A binder for the endoribonuclease YbeY, here from an unclassified Chloroflexota bacterium, faces a chemically mixed site. Strands flanked by helices and loops place greasy side chains close to acidic ones, so any attempt to bury the former risks stripping water from charges and polar groups that then need new partners. The binder is a nanobody, numbered sequentially along its chain rather than by an antibody convention. All structures and outcomes described here are computed, and none has been measured at the bench.

Target sequence: MIAIQLNKKFENNLSISLLEEITQKIFSYLDIEPQSDLSILIDTDAVLKKLNKQYREINQPTDVLSFESDEINPETGFSTLGDIAISYPTAQKQALEANHPVENEVILLLIHAILHLSGYDHSTKEEKEEMWSEQQAVLDHIGIKINRIAGDEEFHD

Starting nanobody: DVQLVESGGGLVQPGGSLRLSCAYSGSTFGLNTMDWYRQAPGKERELVAGISRPLRFAADSTNYADSVKGRFTISRDSAKNTVYLQMNSLKPEDTAVYYCNAQVVRGSKEYDYWGQGTQVTVSS

This is the structural model for those sequences.
Amino acid sequence: MIAIQLNKKFENNLSISLLEEITQKIFSYLDIEPQSDLSILIDTDAVLKKLNKQYREINQPTDVLSFESDEINPETGFSTLGDIAISYPTAQKQALEANHPVENEVILLLIHAILHLSGYDHSTKEEKEEMWSEQQAVLDHIGIKINRIAGDEEFHD
Amino acid sequence: DVQLVESGGGLVQPGGSLRLSCAYSGSTFGLNTMDWYRQAPGKERELVAGISRPLRFAADSTNYADSVKGRFTISRDSAKNTVYLQMNSLKPEDTAVYYCNAQVVRGSKEYDYWGQGTQVTVSS
């Protein structure tokens, strides 16, 4: 089950219903159980900075955070995929720099976060290349053209 | 669906205290915000206090109506699936039916669920 929450200050700038539709397409393409729980928050840099500090002990803004879960939904018996937080202002800045709509940037960040929650990683060169290849495959499937690769900024090691 | 059951209402003297409880159950995925509302006879239902947690790892955020700030405290015990309203320094104007409300996100939509209410009467 998908839950998308958008800070009201951005409600005229981003279509939540489009994001729900796109997320369902990502699930279908990646063969993710349609009833898997996923919570998505799109909010300010301040909110993401606070989450990043509280959970990862890093007191800096970031574009996207993903939080794995081992929980099972007791009503459906399916796993919880996890939680995703996206900074709208940071996505907007990155979209401007990449010369594409902010919606496309948010979708790129969603794909990246969902791949992480699905067990992809970029700790090694081979893992990084596999994840980036799958990101591109998902983008191609949903018909969105992006020249930017997400993910390097979320894990700044 | 989310089910809400309020308890802890009753009759209390001015200056007294009560603690309301709202037990929640059912399909709680996307349940990020819980509020207490109250409705006095002949008046519209009004927000009293709210508690919000946008993600399961975030700290709770609280808000209060001006008329109750400093007297009422909202809190959550997630292990017991319960939200509390601690009401101190009660006044006759606090007399109302108190309702628990849950705001649940499903996909791109928000849904409100309501409890049956619990009566609070502040009278000498």

The starting design is the first incumbent, the best design so far, on which each variant is built and against which it is judged. It has no reliably predicted position on the target.

S108T, in CDR3, ranks lower. Threonine keeps the serine hydroxyl and adds a methyl branch, but neither design docks convincingly, so there are no contacts to explain the drop.

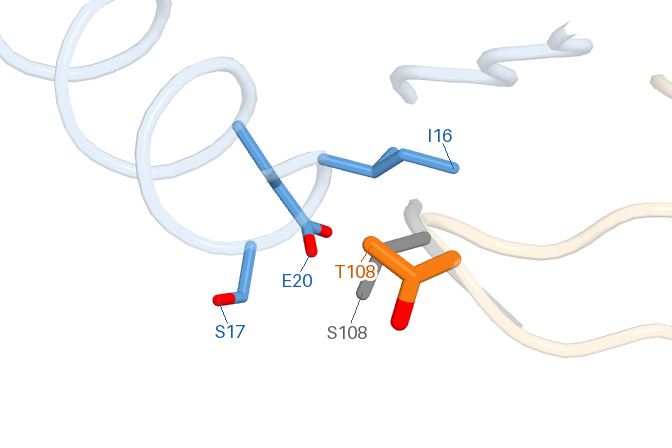
S108T near target I16, S17 and E20, with the old side chain gray, the new one orange and target residues blue. Here and below, any dashes link polar atoms that lie close in one sampled model; some don't hold up in repeat predictions, and the text doesn't count them.

With T28S, in CDR1, the ranking is essentially unchanged. The new serine makes no consistent contact with the target, which fits a methyl group removed where it matters little. The starting design stays in place.

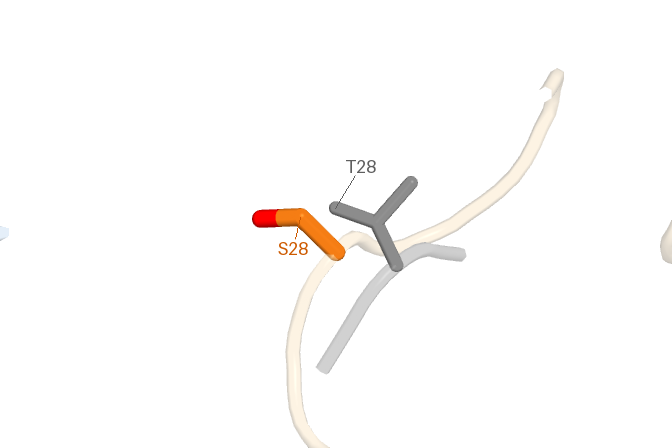
T28S, with no target residue near enough to be drawn.

N32L/S108M ranks lower. Small polar side chains in CDR1 and CDR3 give way to hydrophobic ones, and the nanobody still finds no dependable placement. Neither substitution can be singled out.

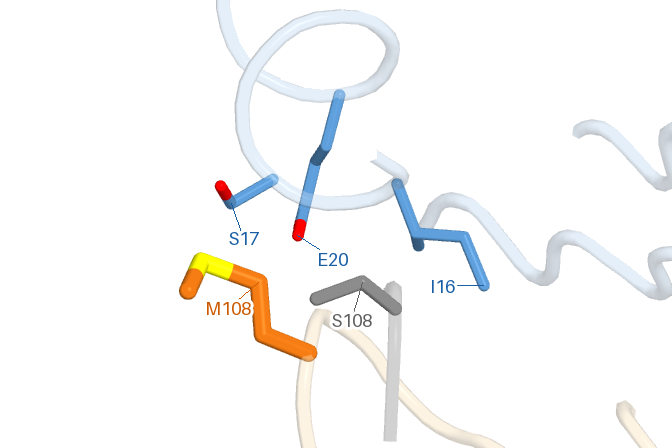
S108M beside target I16, S17 and E20.

N32T/R56K ranks far higher and becomes the incumbent. Where the start had no defined interface, T32 in CDR1 now rests against target Q5. K56 in CDR2 lies along target E71, forms a salt bridge with it, and hydrogen-bonds through its backbone to target D83. A compact threonine plausibly fits close to a strand, and lysine complements the acidic patch, but this variant alone cannot divide the credit.

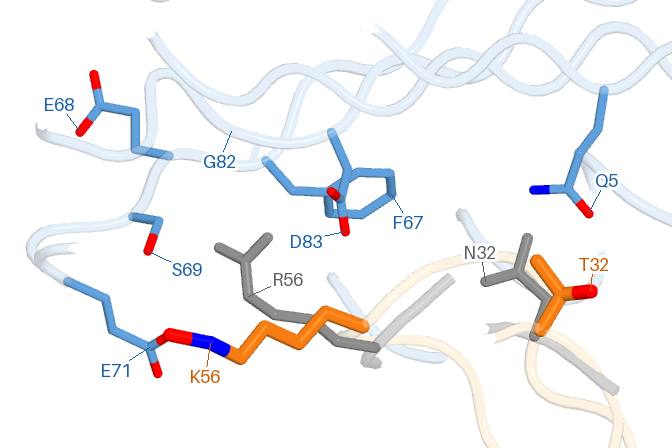
R56K and N32T with target Q5, F67, E68, S69, E71, G82 and D83.

P54H/F57Y, both in CDR2, ranks far lower. In the incumbent, P54 leans on target L41 and makes a backbone hydrogen bond to target Q5, while F57 lies against target F67 and D83. The variant loses its defined binding mode. Histidine gives up the ring that constrains proline's backbone, and tyrosine adds a hydroxyl that needs room and a partner; either could be responsible.

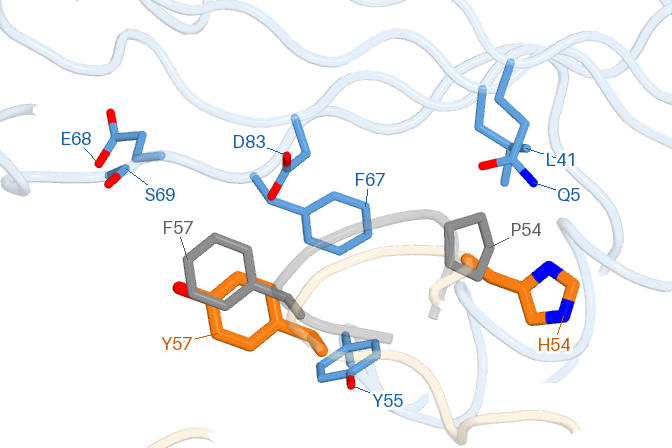
F57Y and P54H among target Q5, L41, Y55, F67, E68, S69 and D83.

S27G/P54A also falls far below the incumbent, with no trustworthy docking. S27 in CDR1 only grazes target E75, whereas P54 has its contacts with target Q5 and L41. Proline is replaced in both this variant and the previous one, which suggests that its shape and stiffness matter. That remains an inference, since the glycine could also loosen CDR1.

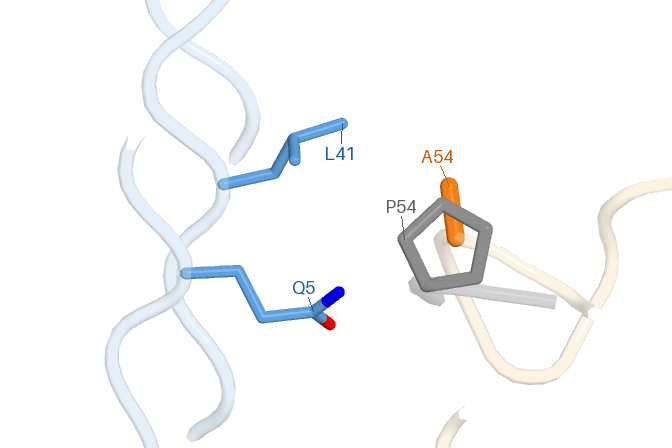
P54A next to target Q5 and L41.

K56R, which restores the original arginine, ranks lower. Lysine's salt bridge to target E71 and backbone bond to target D83 are exchanged for a salt bridge to D83 and a hydrogen bond to target S69. The binder's neighbouring L55 also loses its contact with target S39, so the bulkier guanidinium may be accommodated at some cost to packing. This variant differs from the start only by N32T and still has a defined interface, so the threonine appears sufficient to establish one.

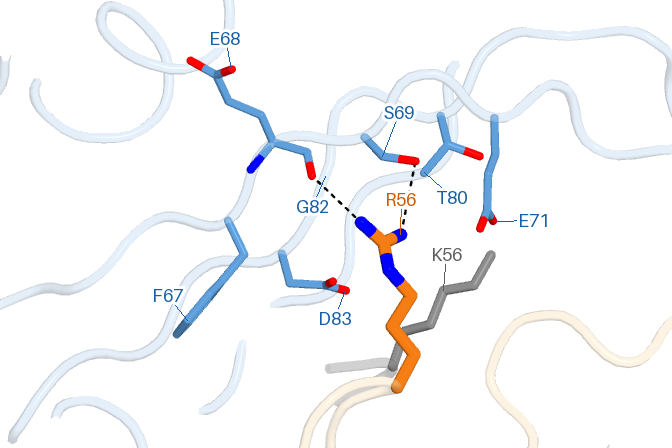
K56R with target F67, E68, S69, E71, T80, G82 and D83.

K56R/F57I ranks higher and takes over as incumbent. R56 leaves lysine's partner, target E71, to lie against target D83, form a salt bridge with it and hydrogen-bond to the backbone of target E68. Where F57 touched target F67 and D83, I57 keeps F67 and gains target Y55, through both packing and a hydrogen bond from its own backbone. Because K56R alone ranks lower, the gain points to F57I, at least alongside arginine. The smaller, branched side chain seems to sit better between the target's aromatic rings.

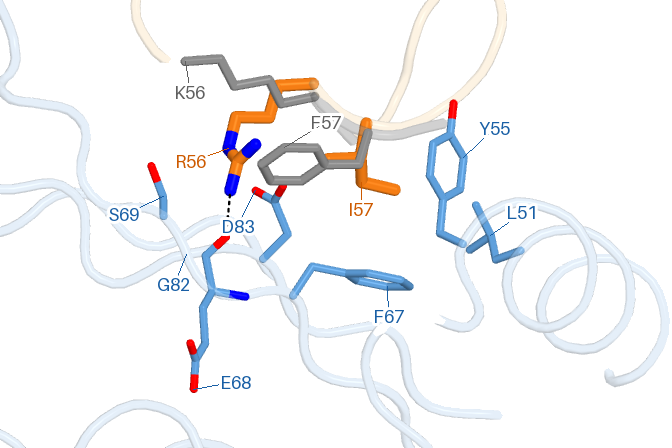
F57I and K56R with target L51, Y55, F67, E68, S69, G82 and D83.

The ranking drops sharply with R56L/G107D, and the model no longer places the nanobody with any certainty. Leucine cannot reproduce arginine's polar bonds to target D83 and E68. In CDR3, G107 forms backbone-to-backbone hydrogen bonds with target I2 and I4, much as adjacent strands of a sheet do, and aspartate brings bulk and charge to that close approach. Both changes are plausible liabilities.

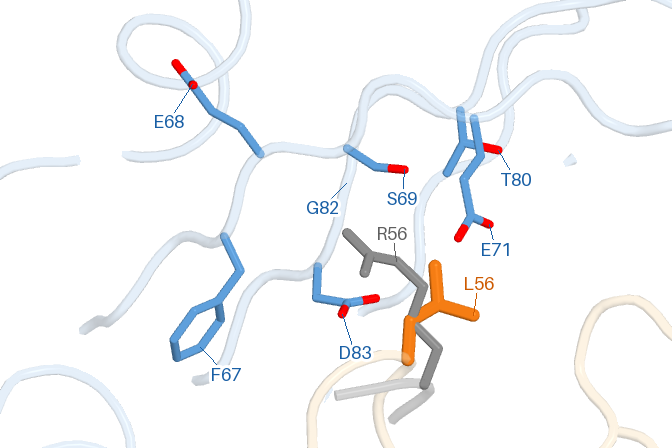
R56L facing target F67, E68, S69, E71, T80, G82 and D83.

I57Y ranks lower. The tyrosine still meets target F67 and adds a hydrogen bond to the backbone of target E68, and the binder's L55 now reaches F67 too. However, isoleucine's packing and backbone bond with target Y55 are gone. As with phenylalanine, an aromatic ring here goes without the Y55 contacts, and the new interactions apparently do not compensate.

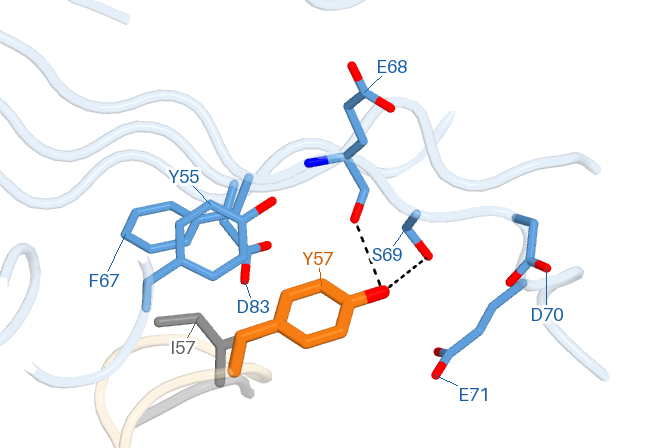
I57Y with target Y55, F67, E68, S69, D70, E71 and D83.

G107F by itself puts the design far lower. The backbone pairing with target I2 and I4 gives way to an unresolved binding mode. Glycine has no side chain and can adopt backbone angles that other residues find costly, so phenylalanine probably either crowds the target's strand or distorts the loop.

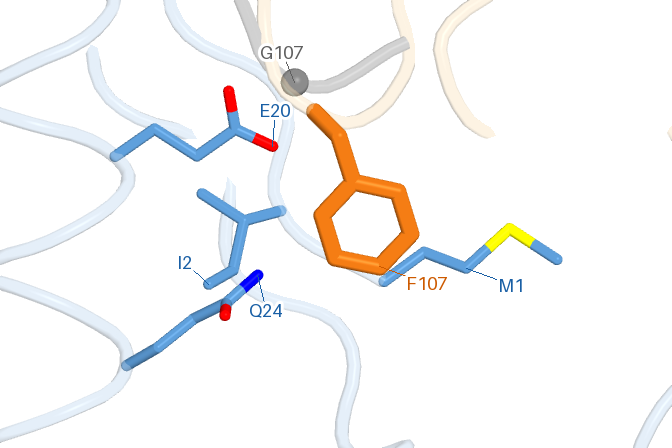
G107F near target M1, I2, E20 and Q24.

V105S/G107S ranks far lower as well, without a credible docked structure. V105 in CDR3 covers target A3 and Q5, on the same strand that G107 pairs with. Serine offers less nonpolar surface at the first position and adds a side chain at the second. Even a small replacement for glycine may be too much, though the loss of valine could equally explain the result.

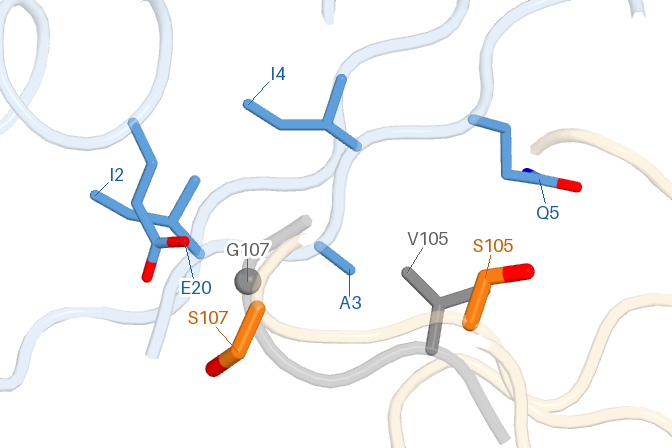
G107S and V105S along target I2, A3, I4, Q5 and E20.

A58L, in CDR2, ranks higher and is carried forward. Alanine only brushes target L51 and Y55, whereas leucine packs against L51, and the binder's I57 gains contact with that residue too. The longer side chain appears to fill spare room beside the target helix, extending a hydrophobic cluster without burying a polar group.

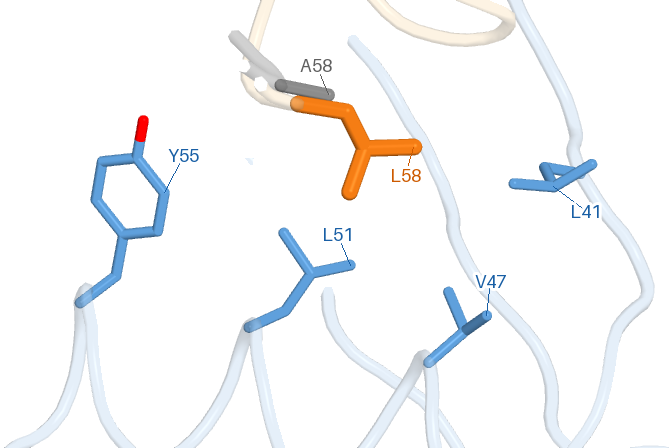
A58L beside target L41, V47, L51 and Y55.

R56D/G107P lands far lower, with no reliable complex. In the present incumbent R56 only skims target S69, E71 and D83, but aspartate would still put a negative charge beside those two carboxylates. Proline at 107 removes the backbone amide hydrogen and restricts the loop where glycine pairs with target I2 and I4. The two effects cannot be separated.

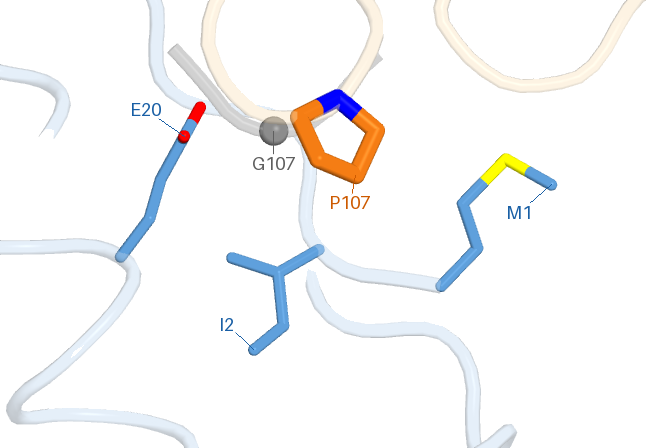
G107P near target M1, I2 and E20.

G30T/L55Y ranks far lower, and its placement is again uncertain. G30 in CDR1 makes only marginal contact with target A3, while L55 in CDR2 nestles against target S39, L41 and D83. Tyrosine may be too large for that spot, although a branched threonine in place of glycine could also reshape CDR1.

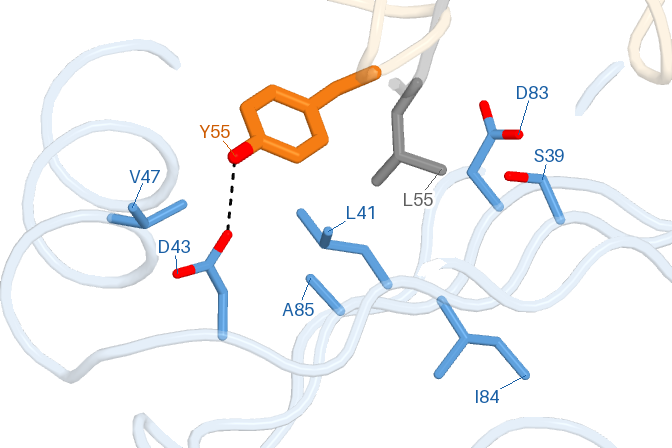
L55Y with target S39, L41, D43, V47, D83, I84 and A85.

For T28K/S108L the ranking is far lower, and the defined interface disappears. T28 hardly reaches target E75. S108, by contrast, sits against target I16, S17 and E20 and hydrogen-bonds to E20 through both side chain and backbone. Leucine removes the hydroxyl and adds bulk, making it the likelier cause, although lysine is not tested alone. Threonine keeps a hydroxyl yet also ranks lower in the starting background, so size may matter here as well as polarity.

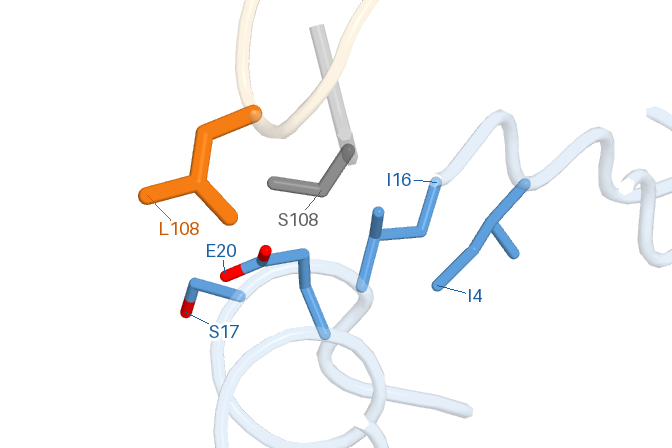
S108L with target I4, I16, S17 and E20.

The best design overall carries N32T/F57I/A58L, with position 56 back at its original arginine. It ranks far higher than the start, though its predicted interface is only moderately certain.

Final nanobody: DVQLVESGGGLVQPGGSLRLSCAYSGSTFGLTTMDWYRQAPGKERELVAGISRPLRILADSTNYADSVKGRFTISRDSAKNTVYLQMNSLKPEDTAVYYCNAQVVRGSKEYDYWGQGTQVTVSS

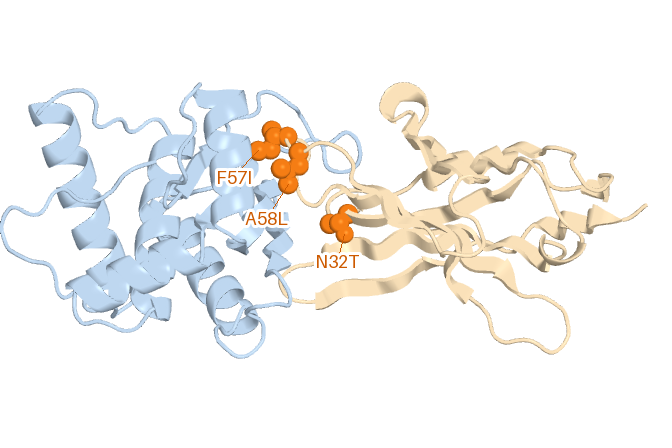
The final complex, with the target pale blue, the binder pale orange and side chains that differ from the start shown as orange spheres.

The predictions favor a binder that follows the target's N-terminal strand closely while covering the hydrophobic surface beside it. In CDR3, that means glycine at 107 for backbone pairing with target I2 and I4, and a small hydrogen-bonding serine at 108 for target E20. V105 covers target A3 and Q5, and R106 rests on target M1. In CDR1, a compact threonine at 32 suits target Q5, while F29 lies across target M1, A3, D37 and L38; neither F29 nor R106 is tested by substitution.

In CDR2, the predictions favor aliphatic side chains: isoleucine at 57 against target L51, Y55 and F67, and leucine at 58 against L51. P54 and L55, both on target L41, seem worth keeping, though they are only ever changed alongside other residues. A basic residue at 56 suits the acidic surroundings, even if its final contacts are slight. The things to avoid are an aromatic ring at 57, extra bulk at 108, probably a negative charge at 56, and above all replacing the glycine at 107.